Side-chain preferences of an antibody Fv against a rhodanese-related sulfurtransferase

An arginine in a lysine-rich loop is the most distinctive residue of this site on a rhodanese-related sulfurtransferase from Carnobacteriaceae: both chains of the starting antibody Fv formed salt bridges with it. None of the binders described here was made or assayed, and all structures and binding effects are predictions.

Target sequence: MLNGIKNFISNMNTFTLVLWAILIGWGIWELIQYFRRKNSAVALESEEFKKDLRKKQLVDVREKDDFDAGHILGARNIPFFEIKQRHVELRKDQPIYLYEAGTYAAYRAAIELRKHGFEDLFVLKDGYDNWEGRIKRNKKKIED

Starting design: VH: QVQLQESGPGLVKPSQTLSLTCSFSGFSLSTKYEVVGWIRQPSGKGLEWLAYIWSNGITEYNPSLKSRLTISKDTSKNQVSLKITSVTAADTAVYFCARVLPAGFDYWGQGTLVTVSS VL: DIQMTQSTSSLSASVGDRVTITCRASQRIDGLLAWYQQKPGKAVKLLIYYAEMLESGVPSRFSGSGSGTDYTLTISSLQQEDFATYFCQQVYDDPWTFGQGTKLEIK

Predicted starting complex, target first:
Amino acid sequence: MLNGIKNFISNMNTFTLVLWAILIGWGIWELIQYFRRKNSAVALESEEFKKDLRKKQLVDVREKDDFDAGHILGARNIPFFEIKQRHVELRKDQPIYLYEAGTYAAYRAAIELRKHGFEDLFVLKDGYDNWEGRIKRNKKKIED
Amino acid sequence: QVQLQESGPGLVKPSQTLSLTCSFSGFSLSTKYEVVGWIRQPSGKGLEWLAYIWSNGITEYNPSLKSRLTISKDTSKNQVSLKITSVTAADTAVYFCARVLPAGFDYWGQGTLVTVSS
Amino acid sequence: DIQMTQSTSSLSASVGDRVTITCRASQRIDGLLAWYQQKPGKAVKLLIYYAEMLESGVPSRFSGSGSGTDYTLTISSLQQEDFATYFCQQVYDDPWTFGQGTKLEIK
């Protein structure tokens, strides 16, 4: 294997070697970012996520309009880009249960929350789009 | 079954320290993420949060009373204690302990009346 | 701090009446609200959590509703044991705060 790799490299011109180095570097970077996200929180199935909701700090990291249109009963809305300022609204020594439409922004929110001392972080596997539990809709407008 | 019971002195003289004990059953502060809190209600007035204590020993106090409050726990006895120093007539109230959840206070004690009178 | 206002401090009603108790928050609390029942000399009882969820063991005649800043507790057919003081509480932001209470009295 090592000799095959050496022969492959020696038959490449400089331009092709540079392209391969960029591609491999990008692939390694993407792999590192993937594991950073996966290590930031524990993914939970919808059934486990909905057990005993009154003991859970639920955070919807979608935008306000999506939250108002429908959200998990008992959730508070802290849009992902506001987590840096609004994490002070959350209790650090209790578990935080994060969700969004899918999972990507929830994992990124978990990474940000860990920077601020939150340790027990959970994410809804398969996201809100596949949620089958109780939901609440905020009235479209109370005149204001 | 979760149950909480307050005990206290009933009558305390001004400037003394008020000590309260909450004994509970049906849950334990050895369990992760359990929280017990103290709430009081002066006669004819609303409810006022005083202090929380977490199973890991972290405490939180009402900022307006923080200098006079101390909350502690004894996990092996399933007890939480609250001390209020330098009491005045304004500290006359019914004192409740309760289990704290993200959704609110799910179980309360019956309350114990404490009167501060000379 | 979020102020919780119960505009009615006392309410008279008869057994069998439909009773509605209101609670208003000084800012949007997104349904993060609890309702409690208080009787003299007894433990305070959680009735409703997250504005509309009935606590286990609470009779089905109790219900909660509301969103944003305006919330209600409804008793569909008042019973003799329901004469008590009712409090709302927000669980949205620290410090958690209570309404002043609404005392429900026999007419």
């Amino acid at each position: 294997m090592l000799n095959g790799i050496k022969n492959f490299i020696s038959n490449m011109n400089t331009f092709t070697l540079v392209l391969w180095a960029i591609l491999i570097g990008w692939g390694i970077w993407e792999l590192i970012q993937y594991f950073r996200r996966k290590n930031s929180a524990v993914a939970l199935e919808s059934e486990e996520f909905k057990k005993d909701l009154r003991k859970k700090q639920l955070v919807d990291v979608r935008e306000k309009d999506d939250f108002d249109a429908g959200h998990i009963l008992g959730a508070r809305n802290i849009p992902f880009f506001e987590i840096k300022q609004r994490h002070v609204e959350l209790r650090k020594d209790q578990p935080i249960y994060l969700y969004e439409a899918g999972t990507y922004a929830a994992y990124r929110a978990a990474i940000e929350l860990r920077k601020h001392g939150f340790e027990d972080l959970f994410v809804l596997k398969d996201g809100y789009d596949n949620w089958e539990g109780r939901i609440k809709r905020n009235k479209k407008k109370i005149e204001d | 079954q979760v149950q909480l019971q307050e005990s206290g002195p009933g009558l305390v003289k001004p400037s003394q320290t008020l000590s309260l004990t909450c004994s509970f059953s049906g849950f334990s502060l050895s369990t992760k993420y359990e929280v017990v809190g103290w709430i009081r209600q002066p006669s004819g007035k609303g409810l006022e949060w005083l202090a929380y204590i977490w199973s890991n020993g972290i405490t939180e106090y009402n900022p307006s009373l923080k200098s006079r409050l101390t909350i502690s726990k004894d996990t092996s006895k399933n007890q939480v204690s609250l001390k209020i120093t330098s009491v005045t007539a304004a500290d006359t109230a019914v004192y409740f302990c309760a289990r704290v959840l993200p959704a609110g206070f799910d179980y309360w004690g019956q309350g114990t009346l404490v009167t501060v009178s000379s | 701090d979020i102020q919780m206002t119960q505009s009615t401090s006392s309410l008279s009603a008869s057994v069998g009446d439909r009773v509605t108790i209101t609670c208003r928050a000084s800012q949007r609390i997104d349904g993060l609200l609890a309702w409690y029942q208080q009787k003299p000399g007894k433990a305070v009882k959680l009735l409703i959590y997250y504005a509309e969820m009935l606590e286990s063991g609470v009779p089905s005649r109790f219900s909660g509703s509301g969103s944003g800043t305006d919330y209600t507790l409804t008793i569909s057919s008042l019973q003799q044991e329901d004469f008590a003081t009712y409090f709302c509480q927000q669980v949205y932001d620290d410090p958690w705060t209570f309404g002043q209470g609404t005392k429900l009295e026999i007419k």

Numbering is sequential along each chain and follows no antibody scheme. Binder residues are marked heavy or light, and all others belong to the target.

(1) Light L32Q replaced a CDR-L1 leucine that rested against Gly74 and Arg76. Predicted binding was greatly improved over the start, and the change was carried forward. The glutamine still lay against Arg76 but now hydrogen-bonded to it and to the Gly74 backbone, while several neighbouring contacts shifted. It probably satisfied polar groups that leucine could only cover.

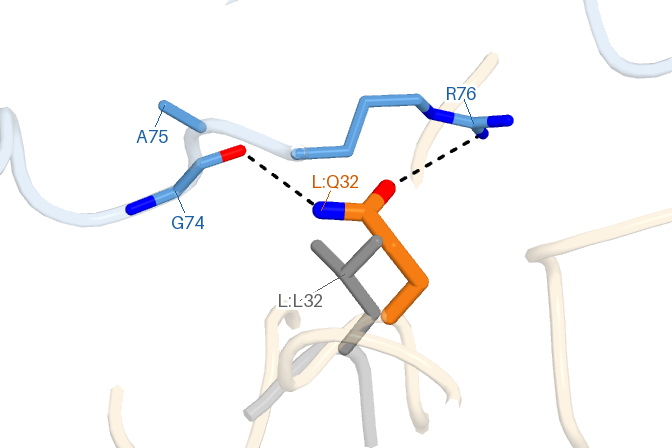
Light L32Q, with the old side chain in gray, the new one in orange and target Gly74, Ala75 and Arg76 in blue. Only one of the repeated predictions is pictured each time, with dashes for its possible hydrogen bonds; the discussion ignores those that don't recur across predictions.

(2) Heavy V35L enlarged a CDR-H1 valine that only grazed Gln94. The variant came out level with the best design so far in the prediction and was set aside. Leucine made the same marginal contact, apparently gaining nothing from its extra carbon.

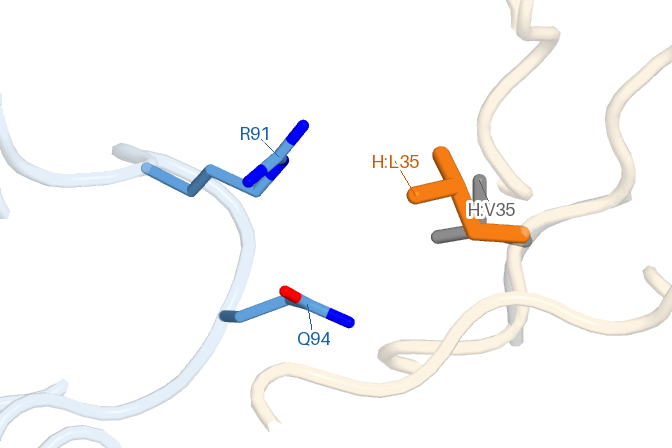
Heavy V35L beside target Arg91 and Gln94.

(3) Light M53V shortened a CDR-L2 methionine lying against the target's Leu53 and Leu73. Predicted binding was essentially unchanged, and methionine stayed. Valine reached only Leu73, but light Tyr50 gained contact with Leu53 and a hydrogen bond to its backbone, which may have compensated.

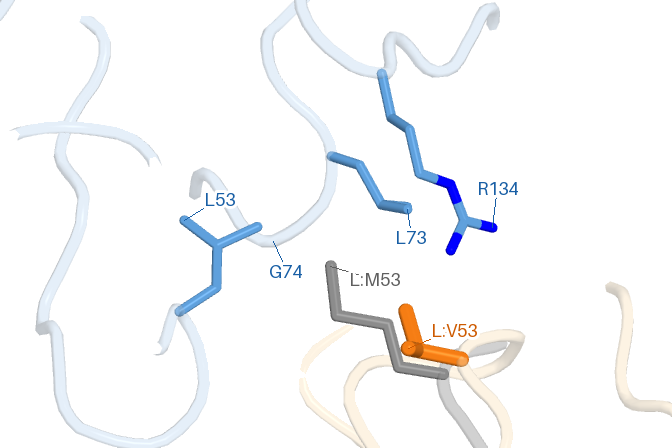
Light M53V with target Leu53, Leu73, Gly74 and Arg134.

(4) Heavy P102Q exchanged the CDR-H3 proline nestled against Lys55, Lys56, Gln57 and Gln94. This variant came out far behind the best design so far in the prediction and was dropped. Glutamine made a backbone-to-backbone hydrogen bond with Arg54 and kept the old contacts except Gln94. The size of the penalty suggests that the proline ring helped hold the loop in a fitting shape.

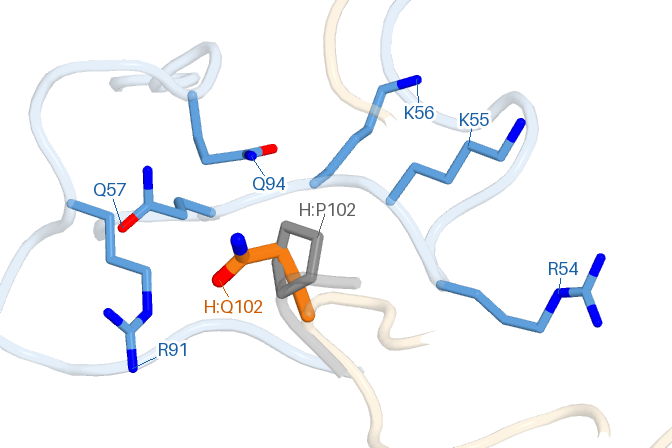
Heavy P102Q among target Arg54, Lys55, Lys56, Gln57, Arg91 and Gln94.

(5) In CDR-L3, light W96Q removed a tryptophan that leaned on Arg91. The result was neither superior nor inferior by the score, so tryptophan was retained. Glutamine hydrogen-bonded to the same arginine, seemingly a fair exchange for the aromatic contact.

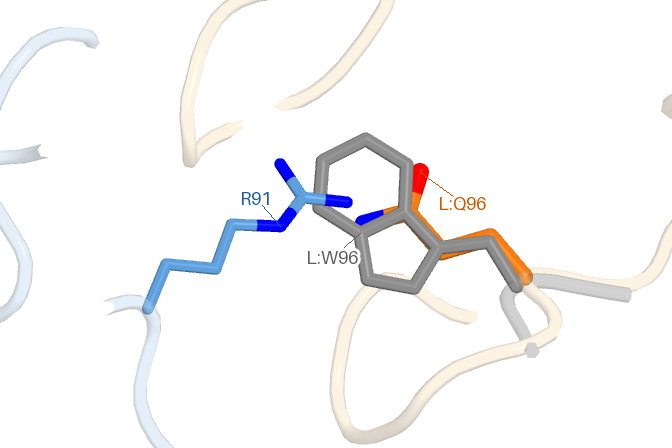
Light W96Q next to target Arg91.

(6) Heavy P102A put a small side chain in place of the proline touching Lys55, Lys56, Gln57 and Gln94. Predicted binding was reduced, and the change was discarded. Alanine formed a backbone hydrogen bond with Arg54 but lost Gln57 and Gln94. Less packing and a freer backbone are both plausible causes.

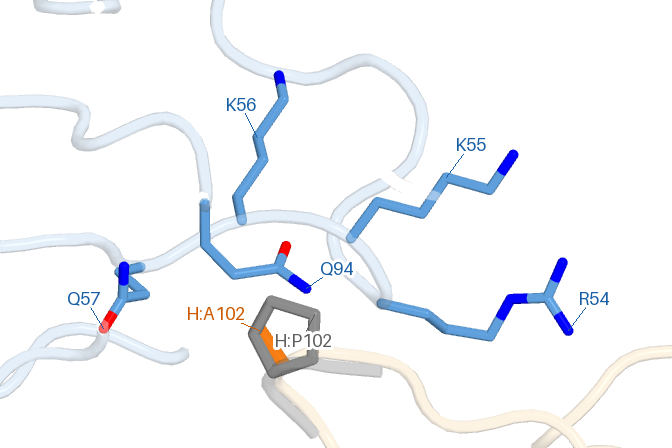
Heavy P102A with target Arg54 through Gln57 and Gln94.

(7) Light D30R reversed the charge of a CDR-L1 aspartate that contacted Phe67 and Arg76 and hydrogen-bonded to the Asn77 backbone. By the score it was far inferior to the best design so far, and aspartate remained. The complex could not be modelled reliably, so the new contacts are unknown. A long, positive side chain beside Arg76 may have been repelled and forfeited the hydrogen bond.

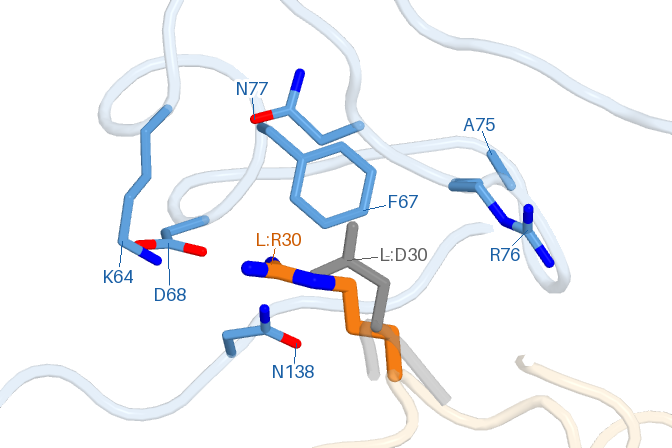
Light D30R and nearby target residues, including Phe67, Arg76 and Asn77.

(8) Heavy P102H substituted an imidazole side chain for the proline set against Lys55, Lys56, Gln57 and Gln94. The prediction placed this variant far behind, and it was not kept. No dependable binding geometry emerged, so contacts cannot explain the result, although loss of the proline's constraint would fit all three replacements.

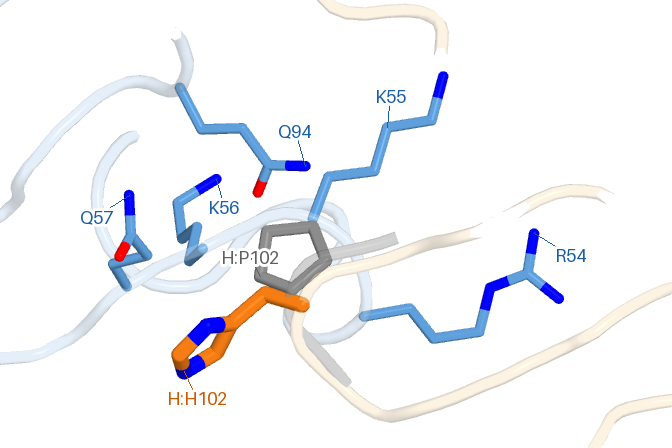
Heavy P102H near target Arg54 through Gln57 and Gln94.

(9) Light R28N replaced a CDR-L1 arginine that formed a salt bridge with Asp68 while pressing against the like-charged Lys64. Predicted binding stayed about the same, and the change was not adopted. Asparagine had no lasting contact with the target. Removing an attraction and a repulsion together may have left the balance intact.

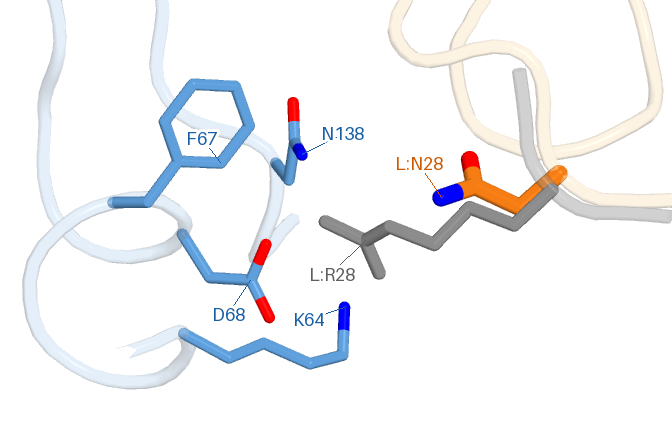
Light R28N with target Lys64, Phe67, Asp68 and Asn138.

(10) Heavy V35A trimmed the valine at the edge of Gln94. The variant was comparable by the score, leaving the best design so far in place. Alanine made no persistent contact, although heavy Tyr52 gained a hydrogen bond to Arg91. With larger and smaller residues both tolerated, this position appeared to contribute little.

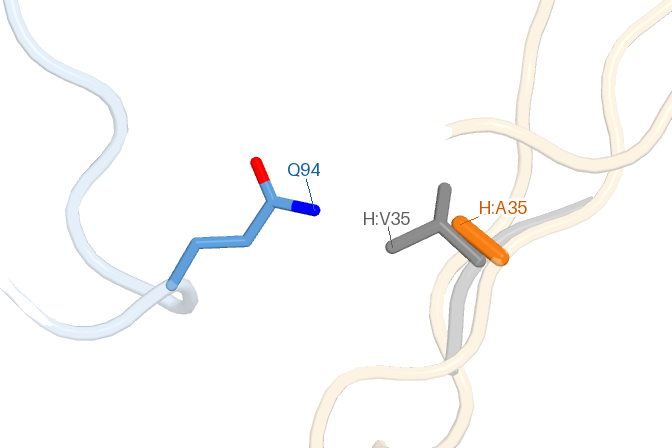
Heavy V35A beside target Gln94.

(11) Light D93K reversed the charge of a CDR-L3 aspartate that only brushed Val88 and Glu89. It came out ahead in the prediction and joined light L32Q in the best design so far. Lysine settled against Glu89, in a target helix. No salt bridge was modelled, but a positive charge probably suited this acidic neighbour better than a negative one.

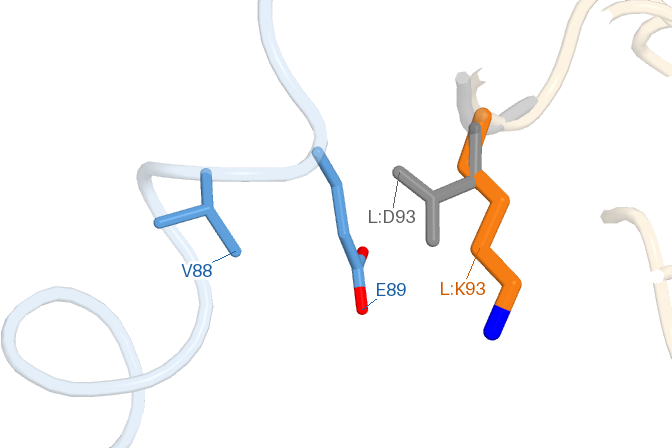
Light D93K with target Val88 and Glu89.

(12) Heavy W54A cut back a CDR-H2 tryptophan that lay against Arg91 and Asp93. Predicted binding was improved, and this change was also carried forward. Alanine touched only Asp93, and light Asp94 lost its salt bridge to Arg91. However, heavy Tyr52 gained a hydrogen bond to Asp93, heavy Tyr33 a backbone hydrogen bond to Gln94, and heavy Ile58 contact with Lys92. Removing the bulky ring may have let the heavy chain sit more snugly on this loop.

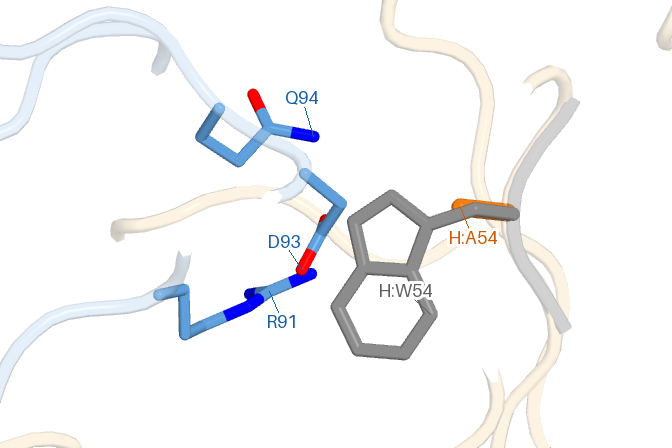
Heavy W54A near target Arg91, Asp93 and Gln94.

(13) Heavy Y52Q replaced the CDR-H2 tyrosine that now rested on Arg91 and hydrogen-bonded to both it and Asp93. The prediction showed no clear difference from the best design so far, which kept tyrosine. Glutamine preserved both hydrogen bonds amid gains and losses elsewhere, suggesting that the ring itself was dispensable.

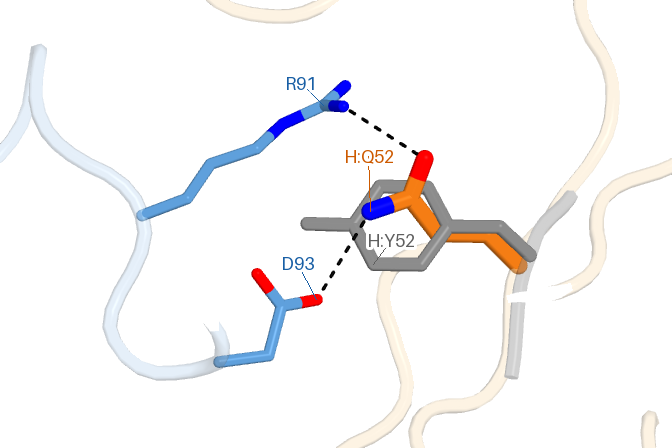
Heavy Y52Q with target Arg91 and Asp93.

(14) Light Q32D introduced an acid where glutamine lay along Arg76 and hydrogen-bonded to it and to the Gly74 backbone. The variant was inferior by the score, and glutamine was retained. Aspartate formed a salt bridge with Arg76, but the Gly74 bond disappeared, as did some other light-chain contacts. Like leucine, aspartate lacks a side-chain hydrogen-bond donor, which may explain why glutamine was preferred to both.

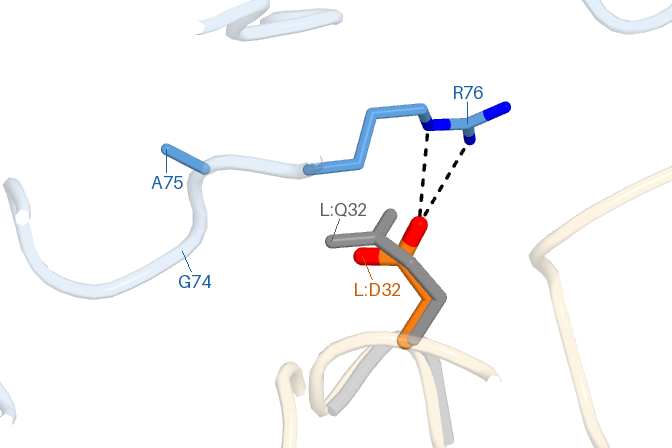
Light Q32D beside target Gly74, Ala75 and Arg76.

(15) Heavy A103G removed the methyl group of a CDR-H3 alanine that touched Arg54 and shared a backbone hydrogen bond with it. Predicted binding was effectively unchanged, so alanine stayed. Glycine lost the packing but kept the hydrogen bond, probably the more important of the two.

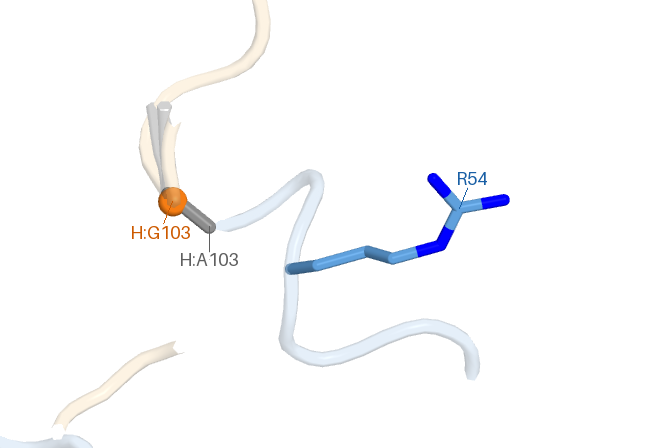
Heavy A103G next to target Arg54.

The best design overall combined light L32Q/D93K with heavy W54A. It came out far ahead of the start in the prediction, with a confidently modelled interface.

Final design: VH: QVQLQESGPGLVKPSQTLSLTCSFSGFSLSTKYEVVGWIRQPSGKGLEWLAYIASNGITEYNPSLKSRLTISKDTSKNQVSLKITSVTAADTAVYFCARVLPAGFDYWGQGTLVTVSS VL: DIQMTQSTSSLSASVGDRVTITCRASQRIDGQLAWYQQKPGKAVKLLIYYAEMLESGVPSRFSGSGSGTDYTLTISSLQQEDFATYFCQQVYKDPWTFGQGTKLEIK

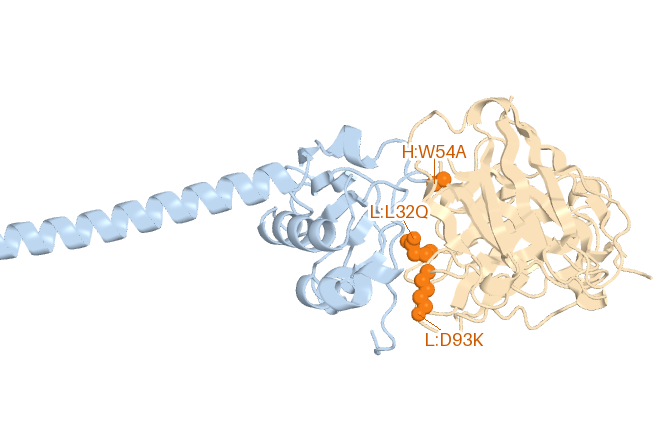
The final complex, with the target in pale blue, the binder in pale orange and the side chains that differ from the start as orange spheres.

The predictions favor a binder that meets this largely basic, loop-rich site with well-placed polar groups. In the final model, heavy Asp106, light Glu55, light Tyr49 and the backbone of heavy Ala103 held Arg54, although the first three were never varied. The clearest preferences were for proline at heavy 102, against Lys55 through Gln57, and glutamine at light 32, linking Gly74 and Arg76. Aspartate was strongly preferred to arginine at light 30, lysine suited light 93 beside Glu89, and a small side chain suited heavy 54 beside Asp93. Heavy 35, 52 and 103 and light 28, 53 and 96 tolerated the replacements tried. The predictions argue against replacing the heavy-chain proline at 102, placing arginine at light 30, crowding heavy 54, or giving up the Gly74 hydrogen bond for a salt bridge to Arg76.